Target, the PDZ domain of human Regulator of G-protein signaling 12: SVEVARGRAGYGFTLSGQAPCVLSCVMRGSPADFVGLRAGDQILAVNEINVKKASHEDVVKLIGKCSGVLHMVIAEG

Starting nanobody, numbered sequentially along the chain: QVQLVESGGGLVQAGGSLRLSCAASGSINSSSPLGWYRQAPGKQRELVAAINGEGGTYYADSVKGRFTISRDNAKNTVYLQMNSLKPGDTAVYYCNLNMRRGYRFRTYWGQGTQVTVSS

In silico complex, binder last:
């Protein structure tokens, strides 16, 4: 599980797709970048909630509710 | 298997300095980001500083200008130079490595080293 700090502009990534969602962009110099995330990585869990089969909207809501360190399980895409 | 071992923590007066080291045992690549996190009692672990494979660095606002992260790829070691320490810097400091190995994204954490800054 990676731990992504929340920066001033958020975590620094965007999502696309669903079941599972993938990272579509990782901003250079962002918290997501500095923990080694890359575009194409699959999000399997968010804060210990399995999201392998979750809708895009549900994953966005889960991440959006997080005000602090984001915990994710990631698979290489 | 990668293991991370931190060292260099201790007790220091406010205004003092410490240098933390984190040695990685095992094979790591120079492109993998390395970071220092800290956790004070009753608080969430927070990112303090990170360094990527290109030498780019990130610092939390609370330590910017006072802390410097560096890496020595030949020794598989990351350092955190902590200057102008304040009591609020008191925490357990953890080394972190996130590395792609096979089809897996692997996260490694050290055991932590205590830093205590007395007023």

Every structure and binding outcome here comes from computation, not from experiment.

## Mutant 1

Problem: With the starting nanobody as the template, what does R100I+F105Y in CDR3 do?

Solution: The mutant is predicted to bind worse and cannot be placed reliably. In the template, R100 forms salt bridges with target D41 and E76 and hydrogen-bonds to the G36 backbone, while F105 rests against target V2, G36 and I74. Isoleucine cannot make those polar bonds, though either mutation could be responsible.

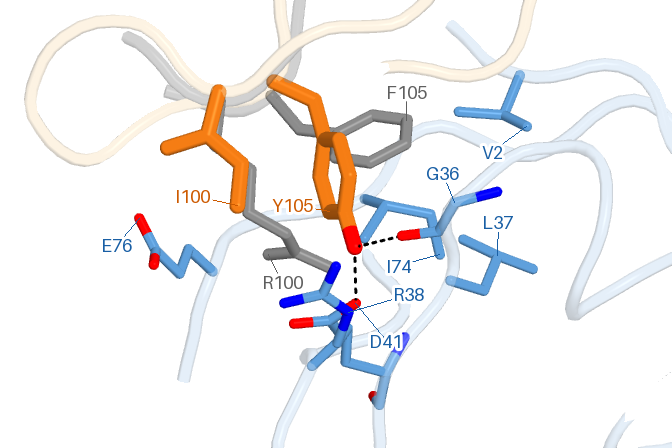
R100I+F105Y near target D41, E76 and I74, with old side chains gray, new ones orange and target residues blue. Here and below, any dashes link polar atoms that lie close in one sampled model; a bond that most other predictions lack is treated as absent in the text.

## Mutant 2

Problem: How does E54L in CDR2 fare alongside Y103W+F105Q in CDR3?

Solution: Predicted affinity is lower, with no dependable pose. Leucine cannot keep E54's salt bridge to target R28, and glutamine puts a polar group at F105's largely hydrophobic site. Either may matter more than replacing Y103, which only grazes target E76.

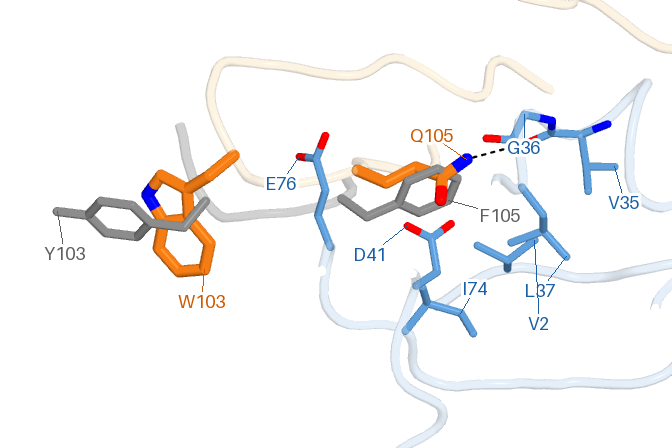
Y103W+F105Q near target V2, I74 and E76.

## Mutant 3

Problem: What happens with R100S alone?

Solution: It is expected to reduce affinity, and the binding mode becomes uncertain. Serine is probably too short to reach target D41 and E76, and it has no charge to pair with them.

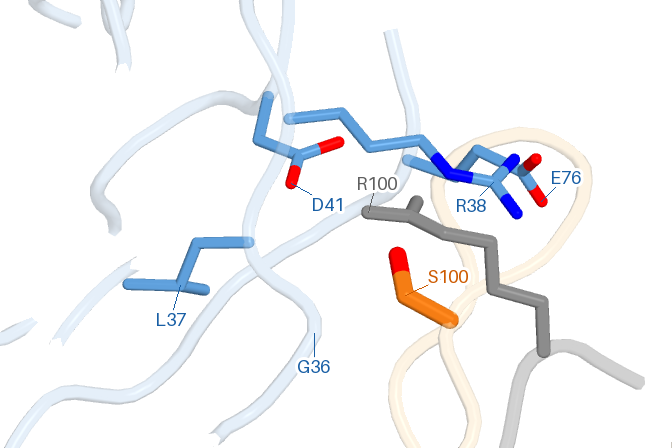
R100S overlaid on the template's pose, near target G36, D41 and E76.

## Mutant 4

Problem: What follows from E54D in CDR2 plus G102S in CDR3?

Solution: Predicted affinity is about the same, so the template stays. The shorter D54 loses the salt bridge to target R28, and S102 lacks G102's faint touch on target E76. Neither contact appears essential.

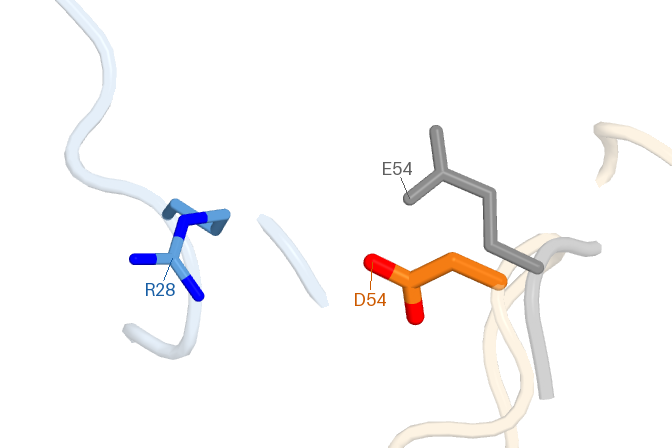
E54D beside target R28.

## Mutant 5

Problem: How does G56R in CDR2 combine with R100G+F105L?

Solution: This mutant comes out behind in the prediction, without a trustworthy pose. G56 only brushes target F34, and leucine keeps position 105 hydrophobic. Removing R100's side chain could explain the loss, judging by mutant 3, but it is not isolated here.

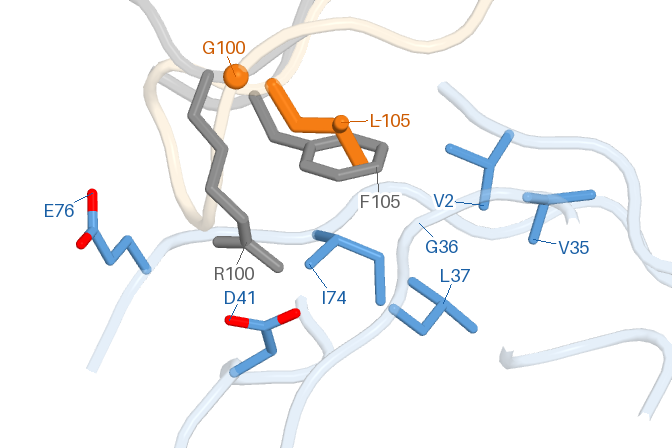
R100G+F105L near target V2, D41, I74 and E76.

## Mutant 6

Problem: What does Y103I+T107A in CDR3 change?

Solution: Predicted binding holds level, and the template is kept. I103 gains a backbone-to-backbone hydrogen bond with target E76, while position 107 shifts its contact from target S1 to V2. Neither original side chain seems critical.

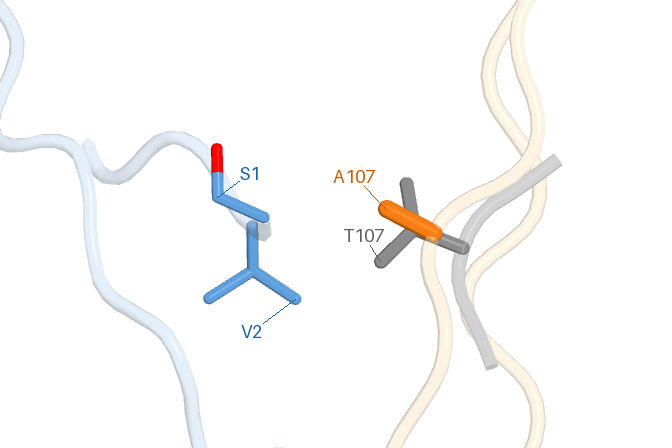
T107A beside target S1 and V2.

## Mutant 7

Problem: What is the effect of R100K+Y103D?

Solution: The pair is predicted to bind worse, and no clear pose emerges. Lysine keeps the charge but lacks arginine's branched tip, which may help span target G36, D41 and E76. D103 might also repel target E76, so the cause is unresolved.

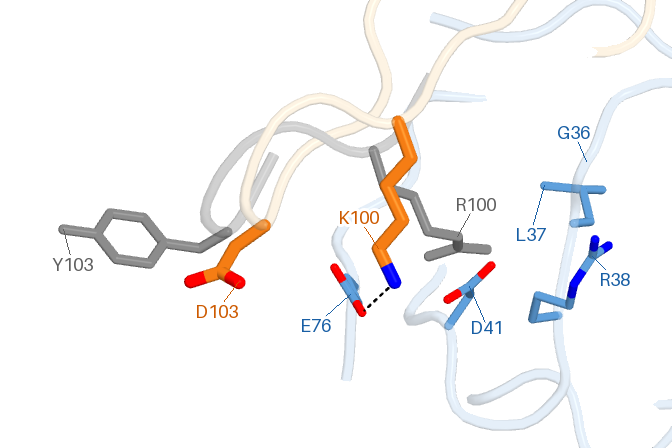
R100K+Y103D near target G36, D41 and E76.

## Mutant 8

Problem: How does N52R+R100F, spanning CDR2 and CDR3, compare with the template?

Solution: Predicted affinity is far higher, and this becomes the template. R52 keeps N52's contact with target F34 and adds a salt bridge to target D33, both in a helix. F100 gives up its salt bridges and lies against target D41, I74, A75 and E76.

Binder Y103, F105 and T107 gain hydrogen bonds to the backbone of target E76, I74 and S1, respectively, while framework Y37 and W109 lose touch with target E3. The new salt bridge and closer CDR3 pairing plausibly outweigh the losses, but neither mutation can be credited alone.

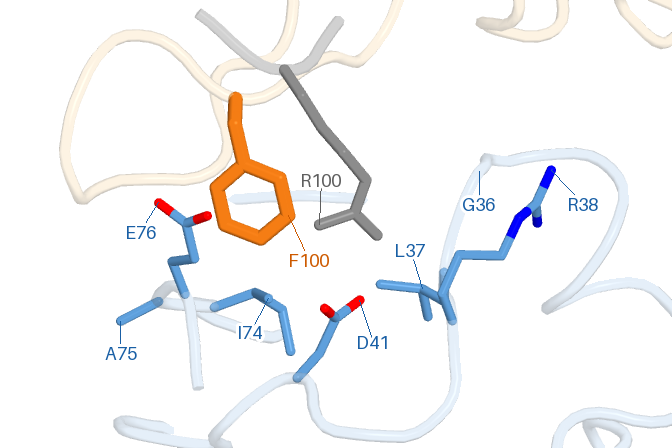
R100F near target D41, I74, A75 and E76.

## Mutant 9

Problem: What does Y58R in CDR2 do?

Solution: It is expected to enhance affinity and is carried forward. Y58 lies against target F34. R58 keeps that contact, reaches target P31 and hydrogen-bonds to the G29 backbone. Arginine probably suits this spot because its long stalk can rest on the helix while its tip bonds to the adjoining loop.

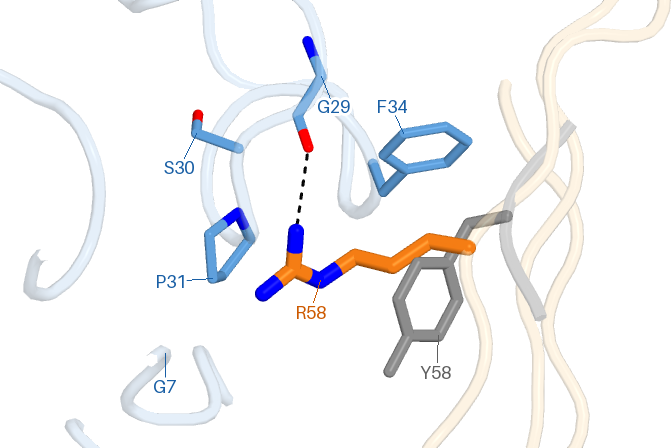
Y58R near target G29, P31 and F34.

## Mutant 10

Problem: What comes of R52L in CDR2 with R104G in CDR3?

Solution: The mutant is predicted to bind far worse and has no reliable placement. Leucine cannot form R52's salt bridge with target D33, and glycine removes the side chain that touches target L44. Both arginines sit near positive target residues, R28 and K52, but any relief from repulsion apparently fails to compensate.

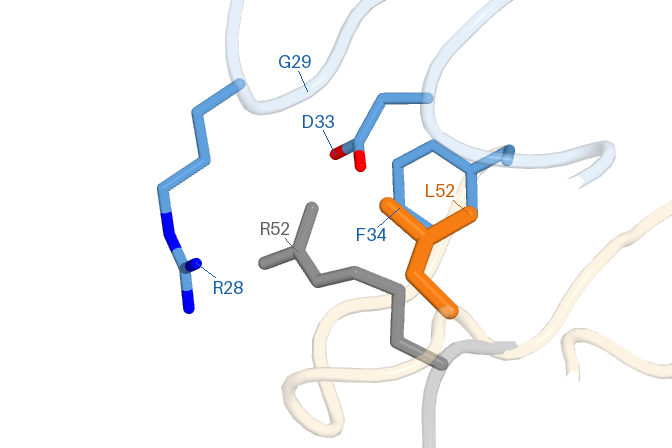
R52L overlaid on the template's pose, near target R28, D33 and F34.

## Mutant 11

Problem: How does F100R+Y103G+F105L in CDR3 fare?

Solution: It comes out ahead in the prediction and becomes the template. R100 regains its salt bridges to target D41 and E76 and its bond to the G36 backbone, despite the nearby positive R38. G103 and L105 keep their backbone bonds to target E76 and I74. L105 still touches target V2 and I74 but leaves G36 and L37.

Binder P33 also picks up target V35, and binder R104 reaches A75. Restoring arginine is a plausible source of the gain, though the three mutations are not separated.

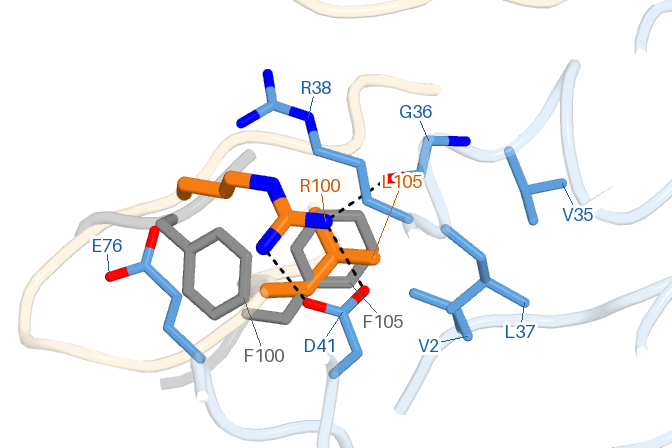
F100R+F105L near target V2, G36, D41 and E76.

## Mutant 12

Problem: What does R101E+R104F in CDR3 do?

Solution: Predicted affinity scarcely moves, and the template stands. Position 101 has no lasting target contact with either charge. F104 touches target L44 and A75 just as R104 does.

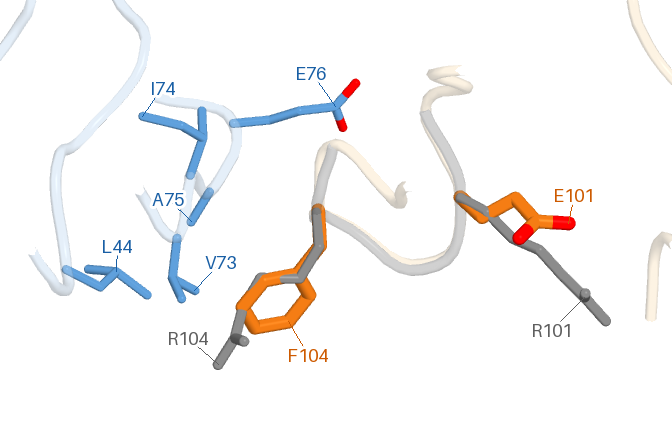
R101E+R104F near target L44 and A75.

## Mutant 13

Problem: What happens with P33I in CDR1 plus N98R in CDR3?

Solution: The pair is expected to reduce affinity sharply. P33 lies across target F34, V35 and G36, whereas I33 touches only F34. R98 contacts target V2 and V35 but loses N98's hydrogen bond to the V35 backbone.

Binder R104 also leaves target L44 and A75 and takes over from G103 in bonding to E76. The larger side chains may be pushing CDR3 out of position.

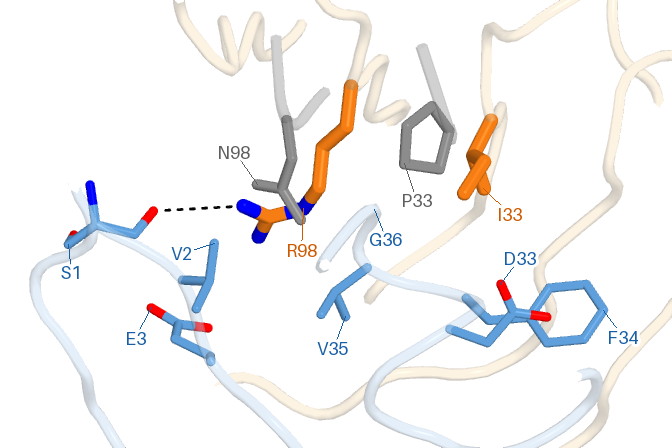
P33I+N98R near target V2, F34, V35 and G36.

## Mutant 14

Problem: How does P33F fare alone?

Solution: Predicted affinity is lower. F33 touches the same target residues as proline, F34, V35 and G36, so the contacts do not explain the drop. Proline's compact, rigid ring may simply fit better.

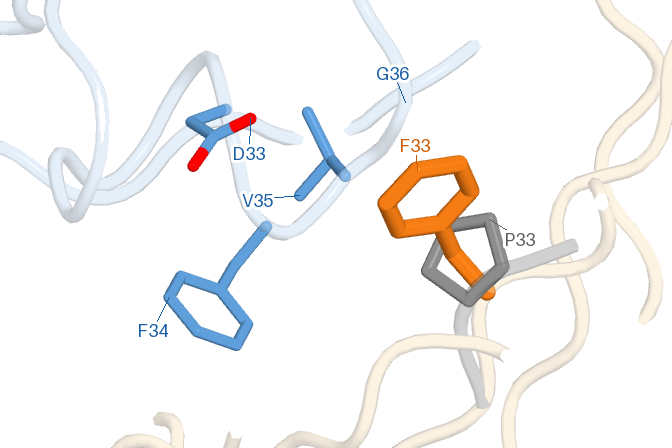
P33F near target F34, V35 and G36.

## Mutant 15

Problem: What does R104F do by itself?

Solution: The prediction is essentially unchanged, so R104 stays. Both side chains lie against target L44 and A75, suggesting that nonpolar surface counts for more than charge here. Together with mutant 12, this implies that R101E has little effect too.

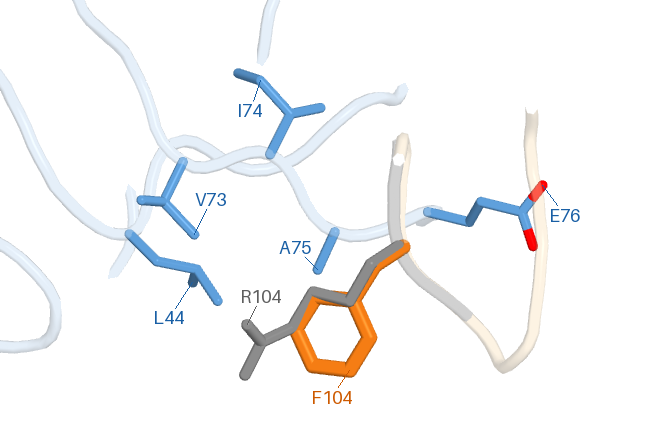
R104F near target L44 and A75.

## Mutant 16

Problem: What follows from T57W in CDR2 with R100N?

Solution: This mutant falls far behind in the prediction. W57, like T57, only skims target F34. N100 touches target E76 but loses both salt bridges and the G36 bond, and binder T107 loses its bond to the target V2 backbone. The short, neutral asparagine is the likelier cause, though it is not tested alone.

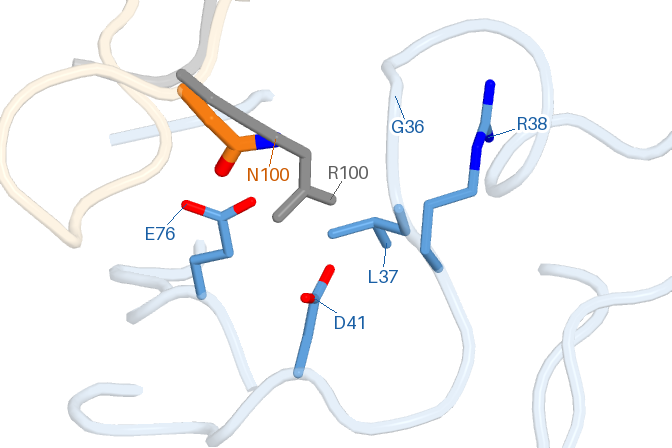
R100N near target G36, D41 and E76.

## Mutant 17

Problem: How does R52K+R100Q+L105F compare with the template?

Solution: It is predicted to bind far worse. K52 keeps the salt bridge to target D33 and the F34 contact. Q100 hydrogen-bonds to target D41 but loses both salt bridges and the G36 bond. F105 adds contact with target L37 but loses the backbone bond to I74.

Binder R104 again leaves target L44 and A75, replacing G103 in bonding to E76. A weakened CDR3 grip may explain the drop, with no single mutation clearly at fault.

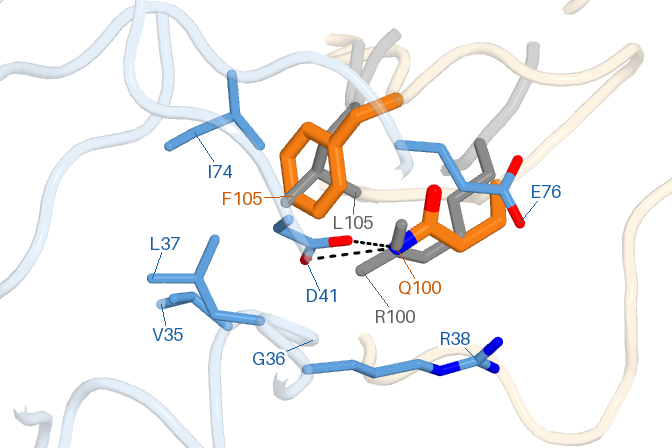
R100Q+L105F near target L37, D41, I74 and E76.

## What this target wants

The best design is mutant 11, which carries N52R+Y58R+Y103G+F105L relative to the start. It has a confidently modelled interface and far higher predicted affinity.

Its sequence: QVQLVESGGGLVQAGGSLRLSCAASGSINSSSPLGWYRQAPGKQRELVAAIRGEGGTRYADSVKGRFTISRDNAKNTVYLQMNSLKPGDTAVYYCNLNMRRGGRLRTYWGQGTQVTVSS

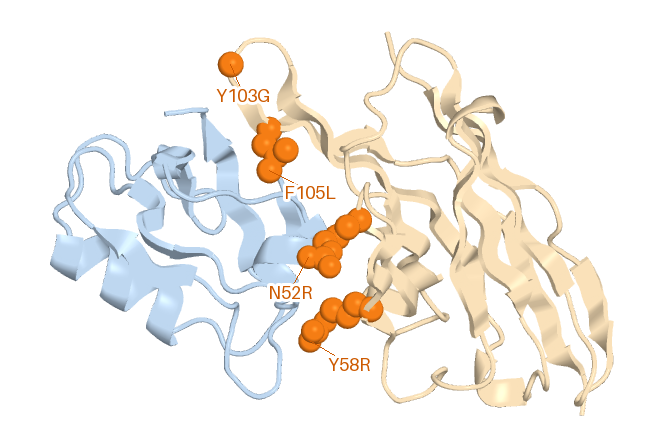
The final complex, with the target pale blue, the nanobody pale orange and side chains that differ from the start as orange spheres.

Around the target's F34 helix, the predictions favor arginines at binder positions 52 and 58. Both touch F34, with R52 pairing with target D33 and R58 bonding to the G29 backbone. They also favor keeping the compact P33 and N98, the latter bonding to the target V35 backbone.

In CDR3, they favor R100 reaching target D41 and E76. Phenylalanine is the only replacement seen in an improved design, and only alongside N52R. A hydrophobic leucine or phenylalanine at 105 covers target V2 and I74, and either arginine or phenylalanine at 104 covers L44 and A75. Position 103 bonds through its backbone and needs no large side chain, while 101 tolerates a charge reversal. Framework R45 and D61 add salt bridges to target E3 and R8, although neither is varied.

The predictions argue against small or neutral polar residues at 100 and extra bulk at 33. Losing the positive charge at 52 and enlarging 98 also look risky, though each is tested only in combination.